# Designing a minibinder against the sheet face of CyaY

The target was the iron donor protein CyaY from Rickettsieae, a bacterial relative of frataxin. The site lay mainly on its β-strands and the loops between them, where exposed hydrophobic side chains sat among acidic and polar ones.

Target sequence: MDNTEFAKLAEQTISLIAEIIETEDKDCLIDIDFQGDILTLTTNQGIFVINKHSAAKEIWLSSPISGPYHFYYTTGIANSGEFGTRSDGAMSISNRRTMSDDVTNFSSIDYRWQSKSSDDLIDILQQELKINFKNTSKT

Starting binder, 66 residues: LRITERIERREDYVRFEQEAYDENGNLILRVIVEIPIGEDGSDEESIRKRIRYLRERFARLLRRLQ

A model of the two together, with the target as the first chain:
Amino acid sequence: MDNTEFAKLAEQTISLIAEIIETEDKDCLIDIDFQGDILTLTTNQGIFVINKHSAAKEIWLSSPISGPYHFYYTTGIANSGEFGTRSDGAMSISNRRTMSDDVTNFSSIDYRWQSKSSDDLIDILQQELKINFKNTSKT
Amino acid sequence: LRITERIERREDYVRFEQEAYDENGNLILRVIVEIPIGEDGSDEESIRKRIRYLRERFARLLRRLQ
Repeated sequence: MDNTEFAKLAEQTISLIAEIIETEDKDCLIDIDFQGDILTLTTNQGIFVINKHSAAKEIWLSSPISGPYHFYYTTGIANSGEFGTRSDGAMSISNRRTMSDDVTNFSSIDYRWQSKSSDDLIDILQQELKINFKNTSKT
Repeated sequence: LRITERIERREDYVRFEQEAYDENGNLILRVIVEIPIGEDGSDEESIRKRIRYLRERFARLLRRLQ
């Protein structure tokens, strides 16, 4: 993955995180400050920062609860038992289905940001912020 | 109220840490942020601006928690 491709995917991921928090935080418990691809979330548990590291091609999370994480991009990986049911026709690649269209949550995204210890960025944020990133309440 | 700050420079990032403790030594608030170096706009002035921003966010949140 080249730097331009990484930057677009990382920026899209961070922007979607911010958008979902804005819509799903009904009690307004999270203060969102998004500037220059750096997302700062101020909560009563502390300050979360999410930013990209282009040289490493990683998204970095600084969590006040569980500490720092470094996430790398992964695609189409079969440790996706959560996806379940794919008949096997999915192999024919790929993929223009990145984030460019009407993506509104993370359940329709076929790539992940994972740490070396197999933590998933979105799972950590969902657990620690109490925001449902995978099944938003659309009406 | 006691506030500590630690800034550590590594080869490809700066680690910024602030902590606030009450009179009993209990942690009230902690910020730990890794600021990448070598990115666009990662000169010394930009890093100082980022640190100043984090100091301001920390102070604002700390006042709200009191």

Every structure and every effect on binding described here was calculated, and none was measured.

The starting binder met the target chiefly through its third strand and its helix. The strand ran across target I47, V49, W60 and S62, while the helix faced target D31, D33, T40 and T42. Each variant was made from, and compared with, the best design so far, called the parent. Swaps always refer to binder residues.

## The binder's strands and the helix beside them

The first swap was I32T, in the third strand, where isoleucine had only grazed target S62. Predicted binding was essentially unchanged, and the parent stayed. T32 made a backbone hydrogen bond to S62, an interaction that needs no particular side chain.

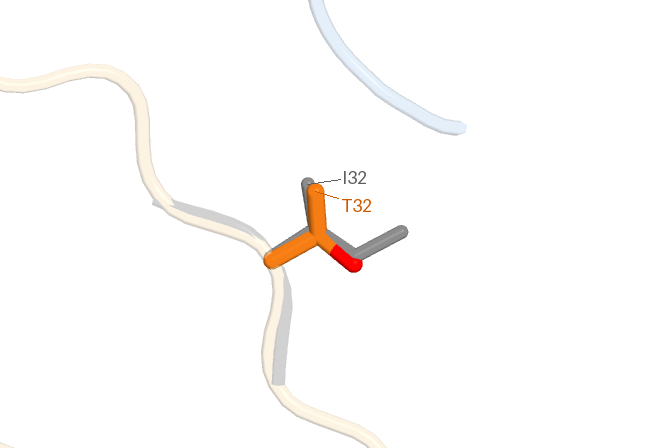
I32T, with the old side chain gray and the new one orange; target residues, blue in these close-ups, are too distant to appear here. Throughout, dashed lines are the polar contacts of just the one model drawn; the text counts only contacts that most of the models share.

I3V shortened a first-strand residue that had no consistent contact with the target. The calculation showed no real preference, so I3 was retained. Valine was equally uninvolved in the interface.

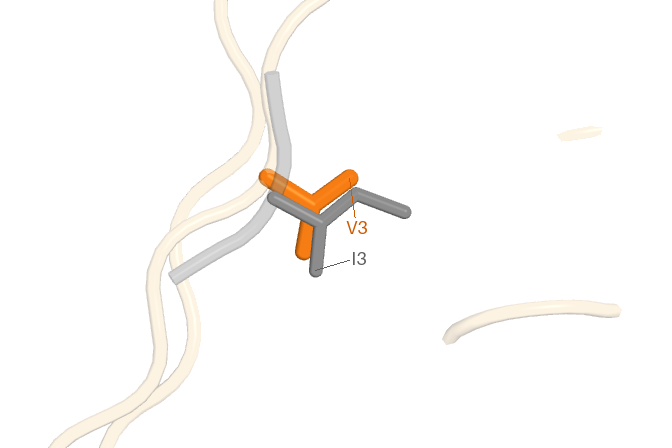
I3V, with no target residue near enough to draw.

Y53M replaced a helix tyrosine that hydrogen-bonded to target D33 and rested against D33 and T40. It was a predicted loss, and the variant could not be placed reliably on the target. Methionine lacks both the flat ring and the hydroxyl, and either could have mattered.

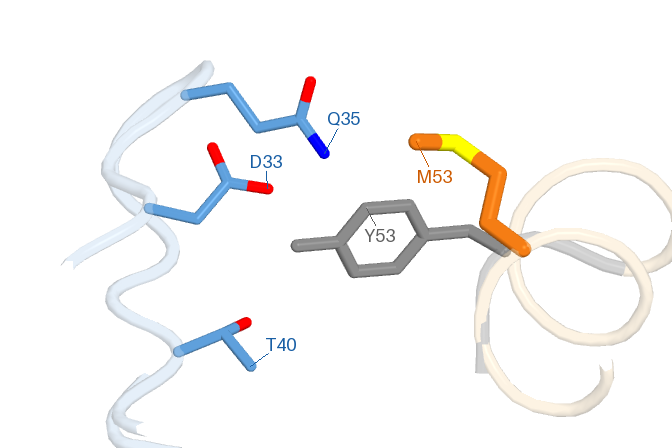
Y53M overlaid on the parent's pose, with target D33, Q35 and T40.

D12N, V33L and L61D came together. Loop residue D12 had brushed target H53, strand residue V33 had lain against V49 and S62, and helix residue L61 had covered T42 and G46. Predicted binding was reduced. N12 had no lasting contact, L33 kept only V49, and D61 just reached T42 and I47. New contacts from binder R30, I32 and E34 did not compensate. A carboxylate may be a poor replacement for leucine's nonpolar surface, though the blame could not be assigned to one swap.

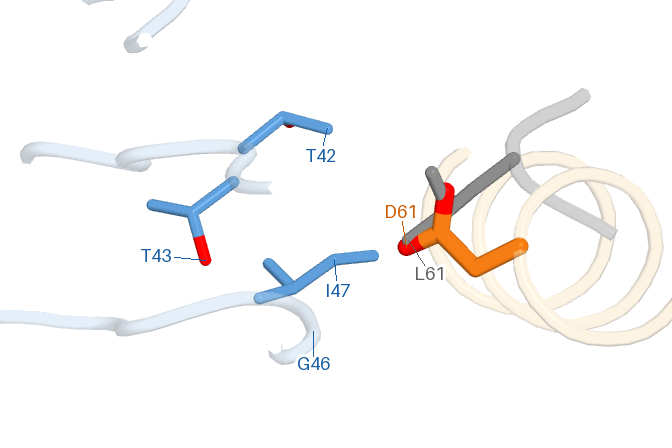
L61D beside target T42, T43, G46 and I47.

R15W changed a second-strand arginine that had no regular partner on the target. The result was a large predicted gain, and this variant became the parent. W15 touched target P68 only lightly, too little to explain the size of the effect. Tryptophan may have helped to settle the binder's own sheet.

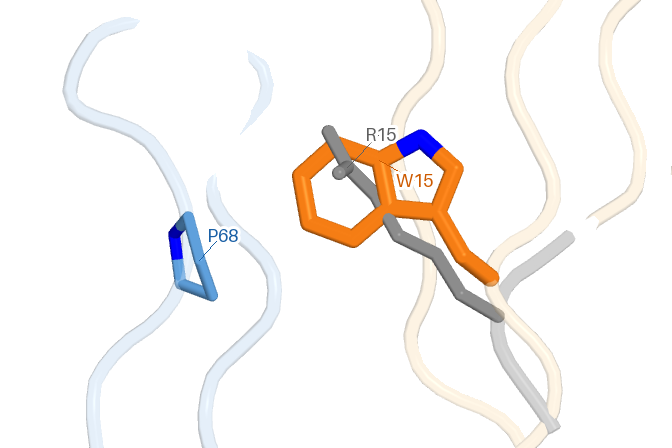
R15W near target P68.

## The patch around target W60 and the acidic flank

The next variant combined Y13I, E34I and L61F. Y13 had leaned on target W60, and L61 on T42 and G46. E34 had contacted W60 and P68, with a hydrogen bond to H70 and a backbone one to S62. The calculation strongly disfavored the set and gave no dependable complex. Isoleucine could supply neither an aromatic partner for W60 nor a side-chain bond to H70, which may account for part of the loss.

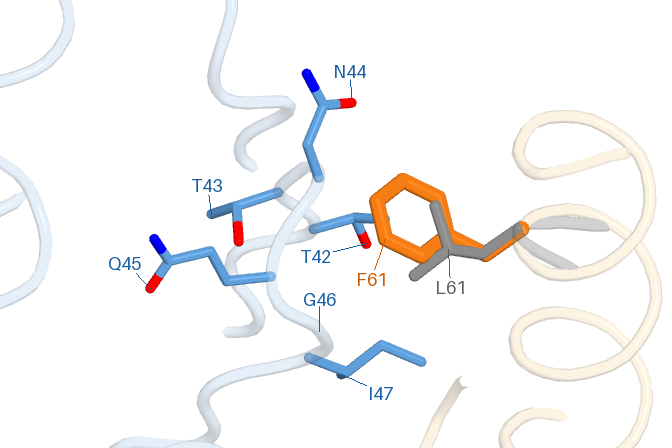
L61F overlaid on the parent's pose, with target T42, T43, N44, Q45, G46 and I47.

R30F, E34K and P36F all fell in the third strand. R30 had skimmed target P64, E34 had its contacts around W60 and H70, and P36 had nestled against N51, H53 and W60. Predicted binding dropped sharply, leaving the binder's position uncertain. Reversing the charge beside H70 and putting a bulky ring in proline's place were both plausible causes.

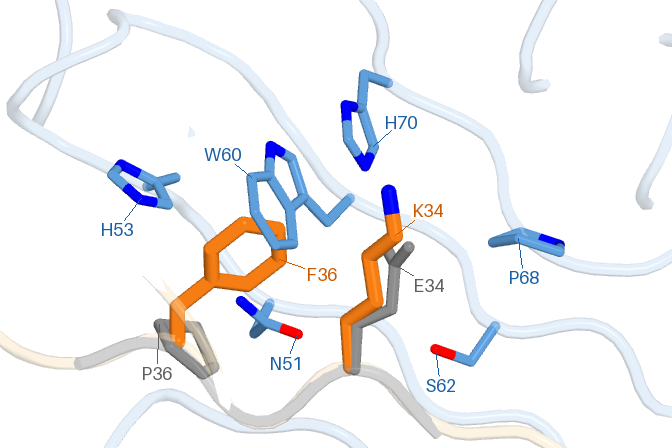
E34K and P36F overlaid on the parent's pose, with target N51, H53, W60, S62, P68 and H70.

E34R came with E39D and Y53N. Besides E34, this altered E39, a loop residue that touched target H53 and S54 and bonded to the S54 backbone. It also altered Y53, which bonded to D33 and lay on Q35 and T40. This was a large predicted loss, with no trustworthy binding geometry. Aspartate and asparagine may have been too short to reach the old partners, and arginine again reversed the charge at 34.

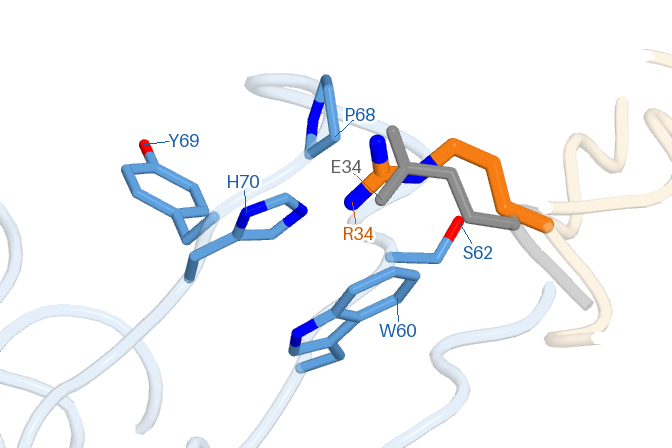
E34R with target W60, S62, P68, Y69 and H70.

R57L removed a helix arginine that formed a salt bridge with target D31. The swap was disfavored by the calculation. L57 settled against I47 and binder E39 picked up A55, but the salt bridge was gone, as was a hydrogen bond from binder R64 to N44. Near these aspartates, a positive charge seemed worth more than extra hydrophobic contact.

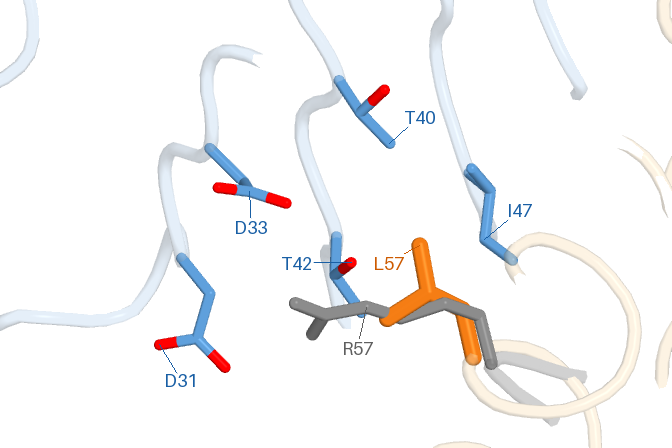
R57L among target D31, D33, T40, T42 and I47.

## Target I47, V49 and the neighboring turn

W15R, F16Y and V31D were tried as a group. W15 had been in light contact with target P68, F16 had no persistent target contact, and V31 had sat against I47. Predicted binding was greatly reduced, and no clear docking emerged. The variant undid the earlier tryptophan gain and also put a charge against a hydrophobic side chain, so either could have contributed.

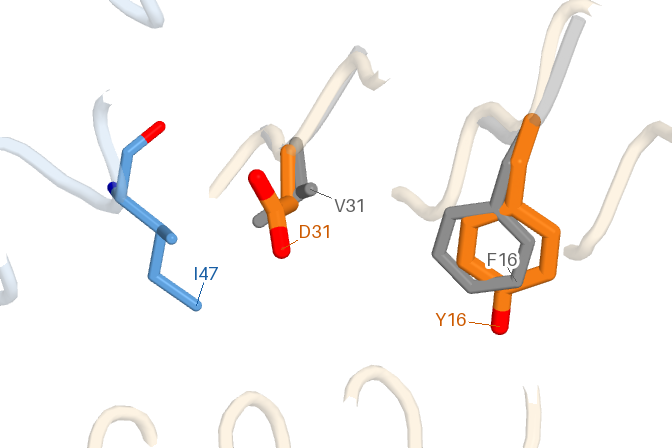
V31D and F16Y overlaid on the parent's pose, with target I47.

I32V, Y53F and L61Y followed. I32 had been marginally in touch with target S62, Y53 had bonded to D33 while covering Q35 and T40, and L61 had rested on T42 and G46. The combination was strongly disfavored by the calculation.

Yet it gained contacts. Y61 added I47 and hydrogen bonds to the N44 and G46 backbone, V32 made a backbone bond to S62, and binder R57 bridged to D33. However, F53 lacked the hydroxyl for bonding to D33, binder V33 and E34 lost S62, and E34 left P68 while gaining a backbone bond to N51. The third strand may have shifted, at a cost the new contacts did not repay.

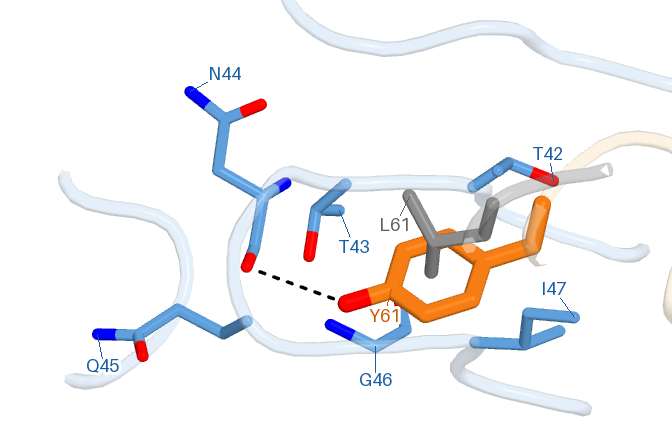
L61Y with target T42, T43, N44, Q45, G46 and I47.

I32A, I37L and L54Y changed a strand, a loop and the helix. I32 had grazed target S62, I37 had no stable contact, and L54 had only just reached V49. Predicted binding improved, and this became the new parent. Y54 now pressed against V49, while A32 and L37 brushed S62 and H53, respectively. Binder R30 gained a backbone-to-backbone hydrogen bond with I47, although Y53 lost Q35 and R64 lost its bond to N44. Better coverage of V49 was a reasonable explanation, but no swap was isolated.

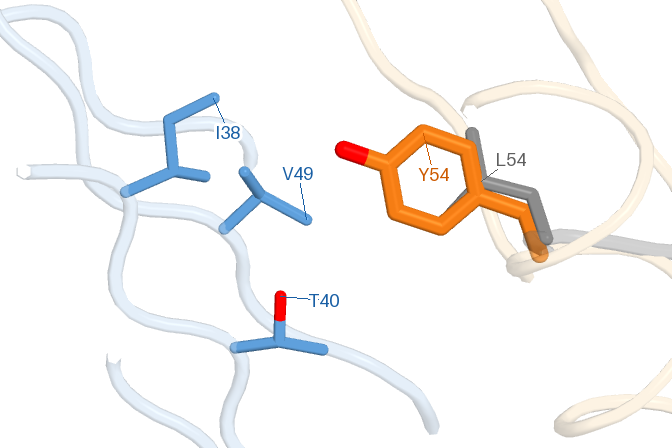
L54Y with target I38, T40 and V49.

Y54H then exchanged the tyrosine lying on target V49 for histidine. The predicted loss was large, and the complex could not be modelled with confidence. A smaller, more polar ring probably suited this hydrophobic spot poorly.

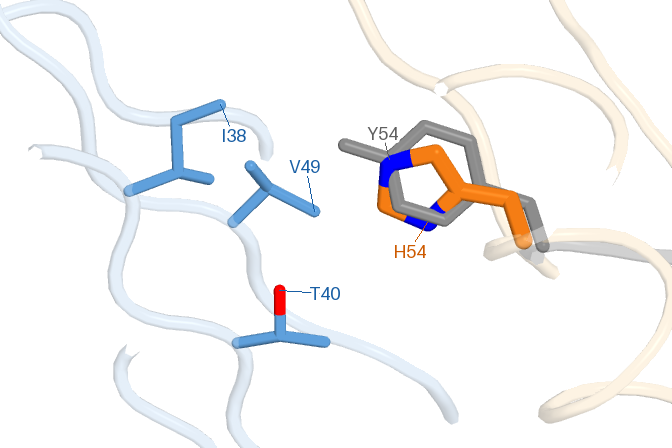
Y54H with target I38, T40 and V49.

Y54D replaced the same V49 contact with aspartate. Predicted binding again fell steeply, without a well-defined placement. Since leucine and tyrosine had both supported a modelled complex, the position appeared to need substantial nonpolar surface.

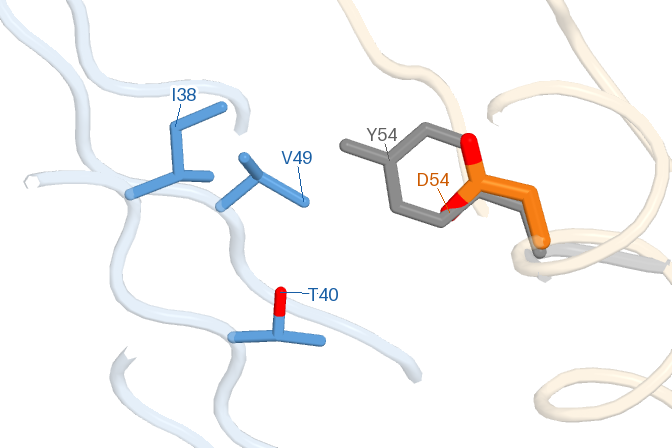
Y54D overlaid on the parent's pose, with target I38, T40 and V49.

## The two ends of the binder's third strand

R30Y, E39L and R64Q were made together. R30 had paired through its backbone with target I47, and R64 had lightly touched N44. E39 had contacted H53 and S54, hydrogen-bonding to H53 and to the backbone of S54 and A55. The calculation heavily disfavored this variant and found no convincing arrangement. Leucine could make none of glutamate's side-chain bonds, making E39L a suspect, though an unproven one.

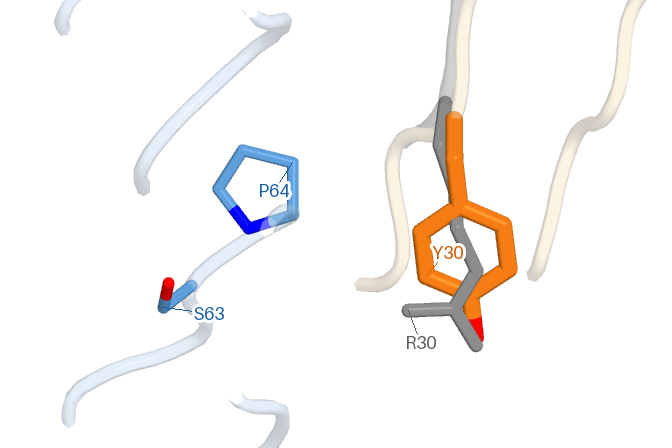
R30Y overlaid on the parent's pose, with target S63 and P64.

P36D replaced the proline tucked against target H53 and W60. It brought a predicted loss. D36 stayed against H53 and even hydrogen-bonded to it, but no longer contacted W60. Proline's compact nonpolar ring, and perhaps its rigid backbone, apparently counted for more than the added bond.

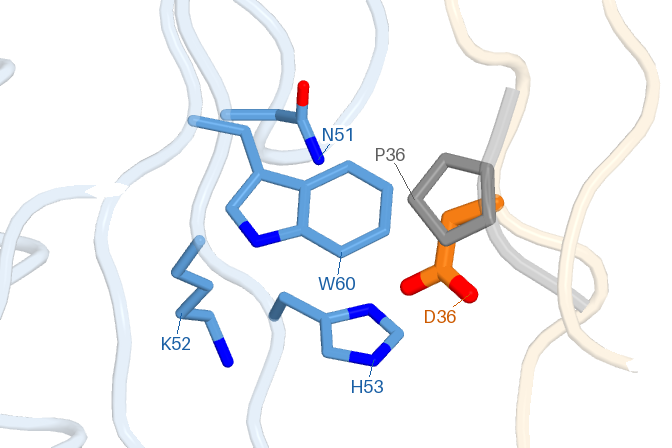
P36D with target N51, K52, H53 and W60.

V31E, L37I and Y54R altered the residues covering target I47 and V49, V31 and Y54, along with L37, which had brushed H53. Predicted binding was much reduced, and the binder had no reliable position. Charges now faced both hydrophobic target residues, a likelier cause than the return to isoleucine at 37.

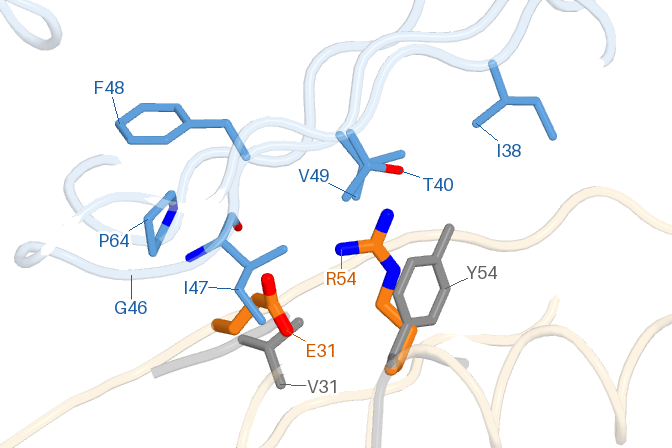
Y54R and V31E overlaid on the parent's pose, with target I38, T40, G46, I47, F48, V49 and P64.

L29A trimmed a leucine that loosely touched target N44, Q45 and G46. The calculation favored it, and it became the parent. A29 kept those faint contacts, but its neighbor R30 added a backbone-to-backbone bond with Q45 and contact with P64. Binder Y53 regained Q35, while L61 lost T43. The smaller side chain may have let the strand pair more closely with the target.

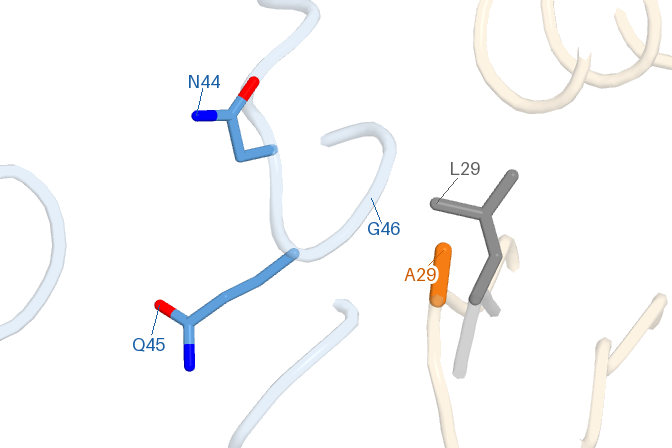
L29A beside target N44, Q45 and G46.

I28V shortened the adjacent residue, which had slight contact with target N44 and Q45. Predicted binding held about level, so the parent was kept. V28 made the same weak contacts, and binder W15 rested more fully on P68 without an evident benefit.

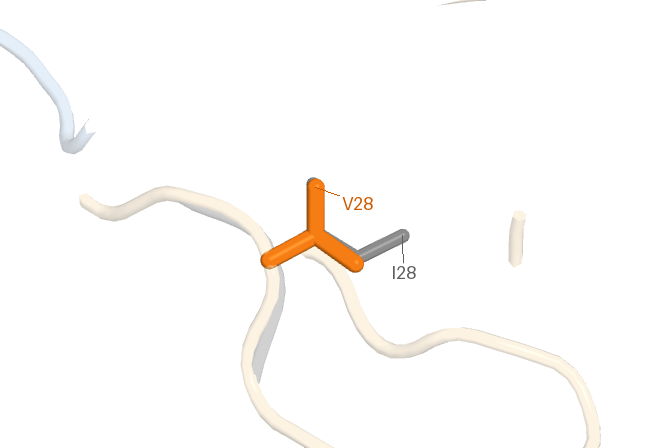
I28V, with no target residue close enough to show.

## What the target asks of a binder

The best design carried R15W, L29A, I32A, I37L and L54Y. Its predicted binding was far better than that of the starting binder, and its interface was modelled with confidence.

Final sequence: LRITERIERREDYVWFEQEAYDENGNLIARVAVEIPLGEDGSDEESIRKRIRYYRERFARLLRRLQ

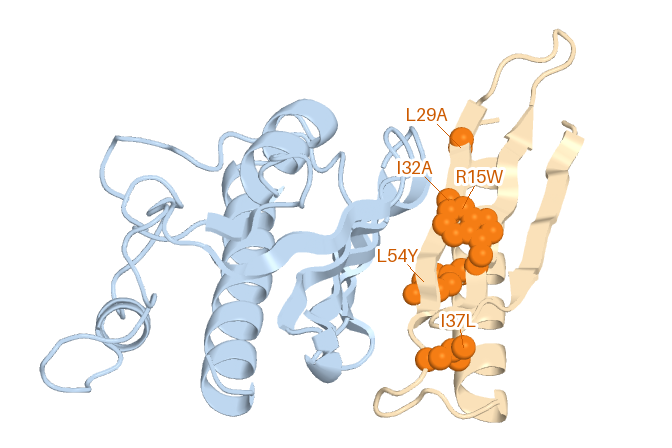
The final complex, with the target pale blue, the binder pale orange and side chains that differ from the start as orange spheres.

The predictions favored a largely nonpolar center. Binder V31 and F58 covered target I47, V33 and Y54 covered V49, Y13 and P36 met W60, and L61 lay on T42 and G46. Single swaps supported a large, mostly nonpolar side chain at 54 and proline over aspartate at 36. They also favored tryptophan at 15, for unclear reasons, and a small residue at 29, beside the backbone pairing of R30 with target Q45 and I47.

Around that center, the calculation preferred matched polar groups: arginine at 57 for target D31 and D33, and tyrosine at 53 for D33. Glutamates at 34 and 39 bonded to target H70 and to the H53–A55 stretch, although they were changed only in combinations. Positions 3, 28 and 32 tolerated modest changes.

The predictions argued against small polar or charged residues at 54, removing the charge at 57 and, less directly, placing charges at 31 or 61. They also warned against trading an established contact for a new one, since several variants gained hydrogen bonds and still lost predicted binding.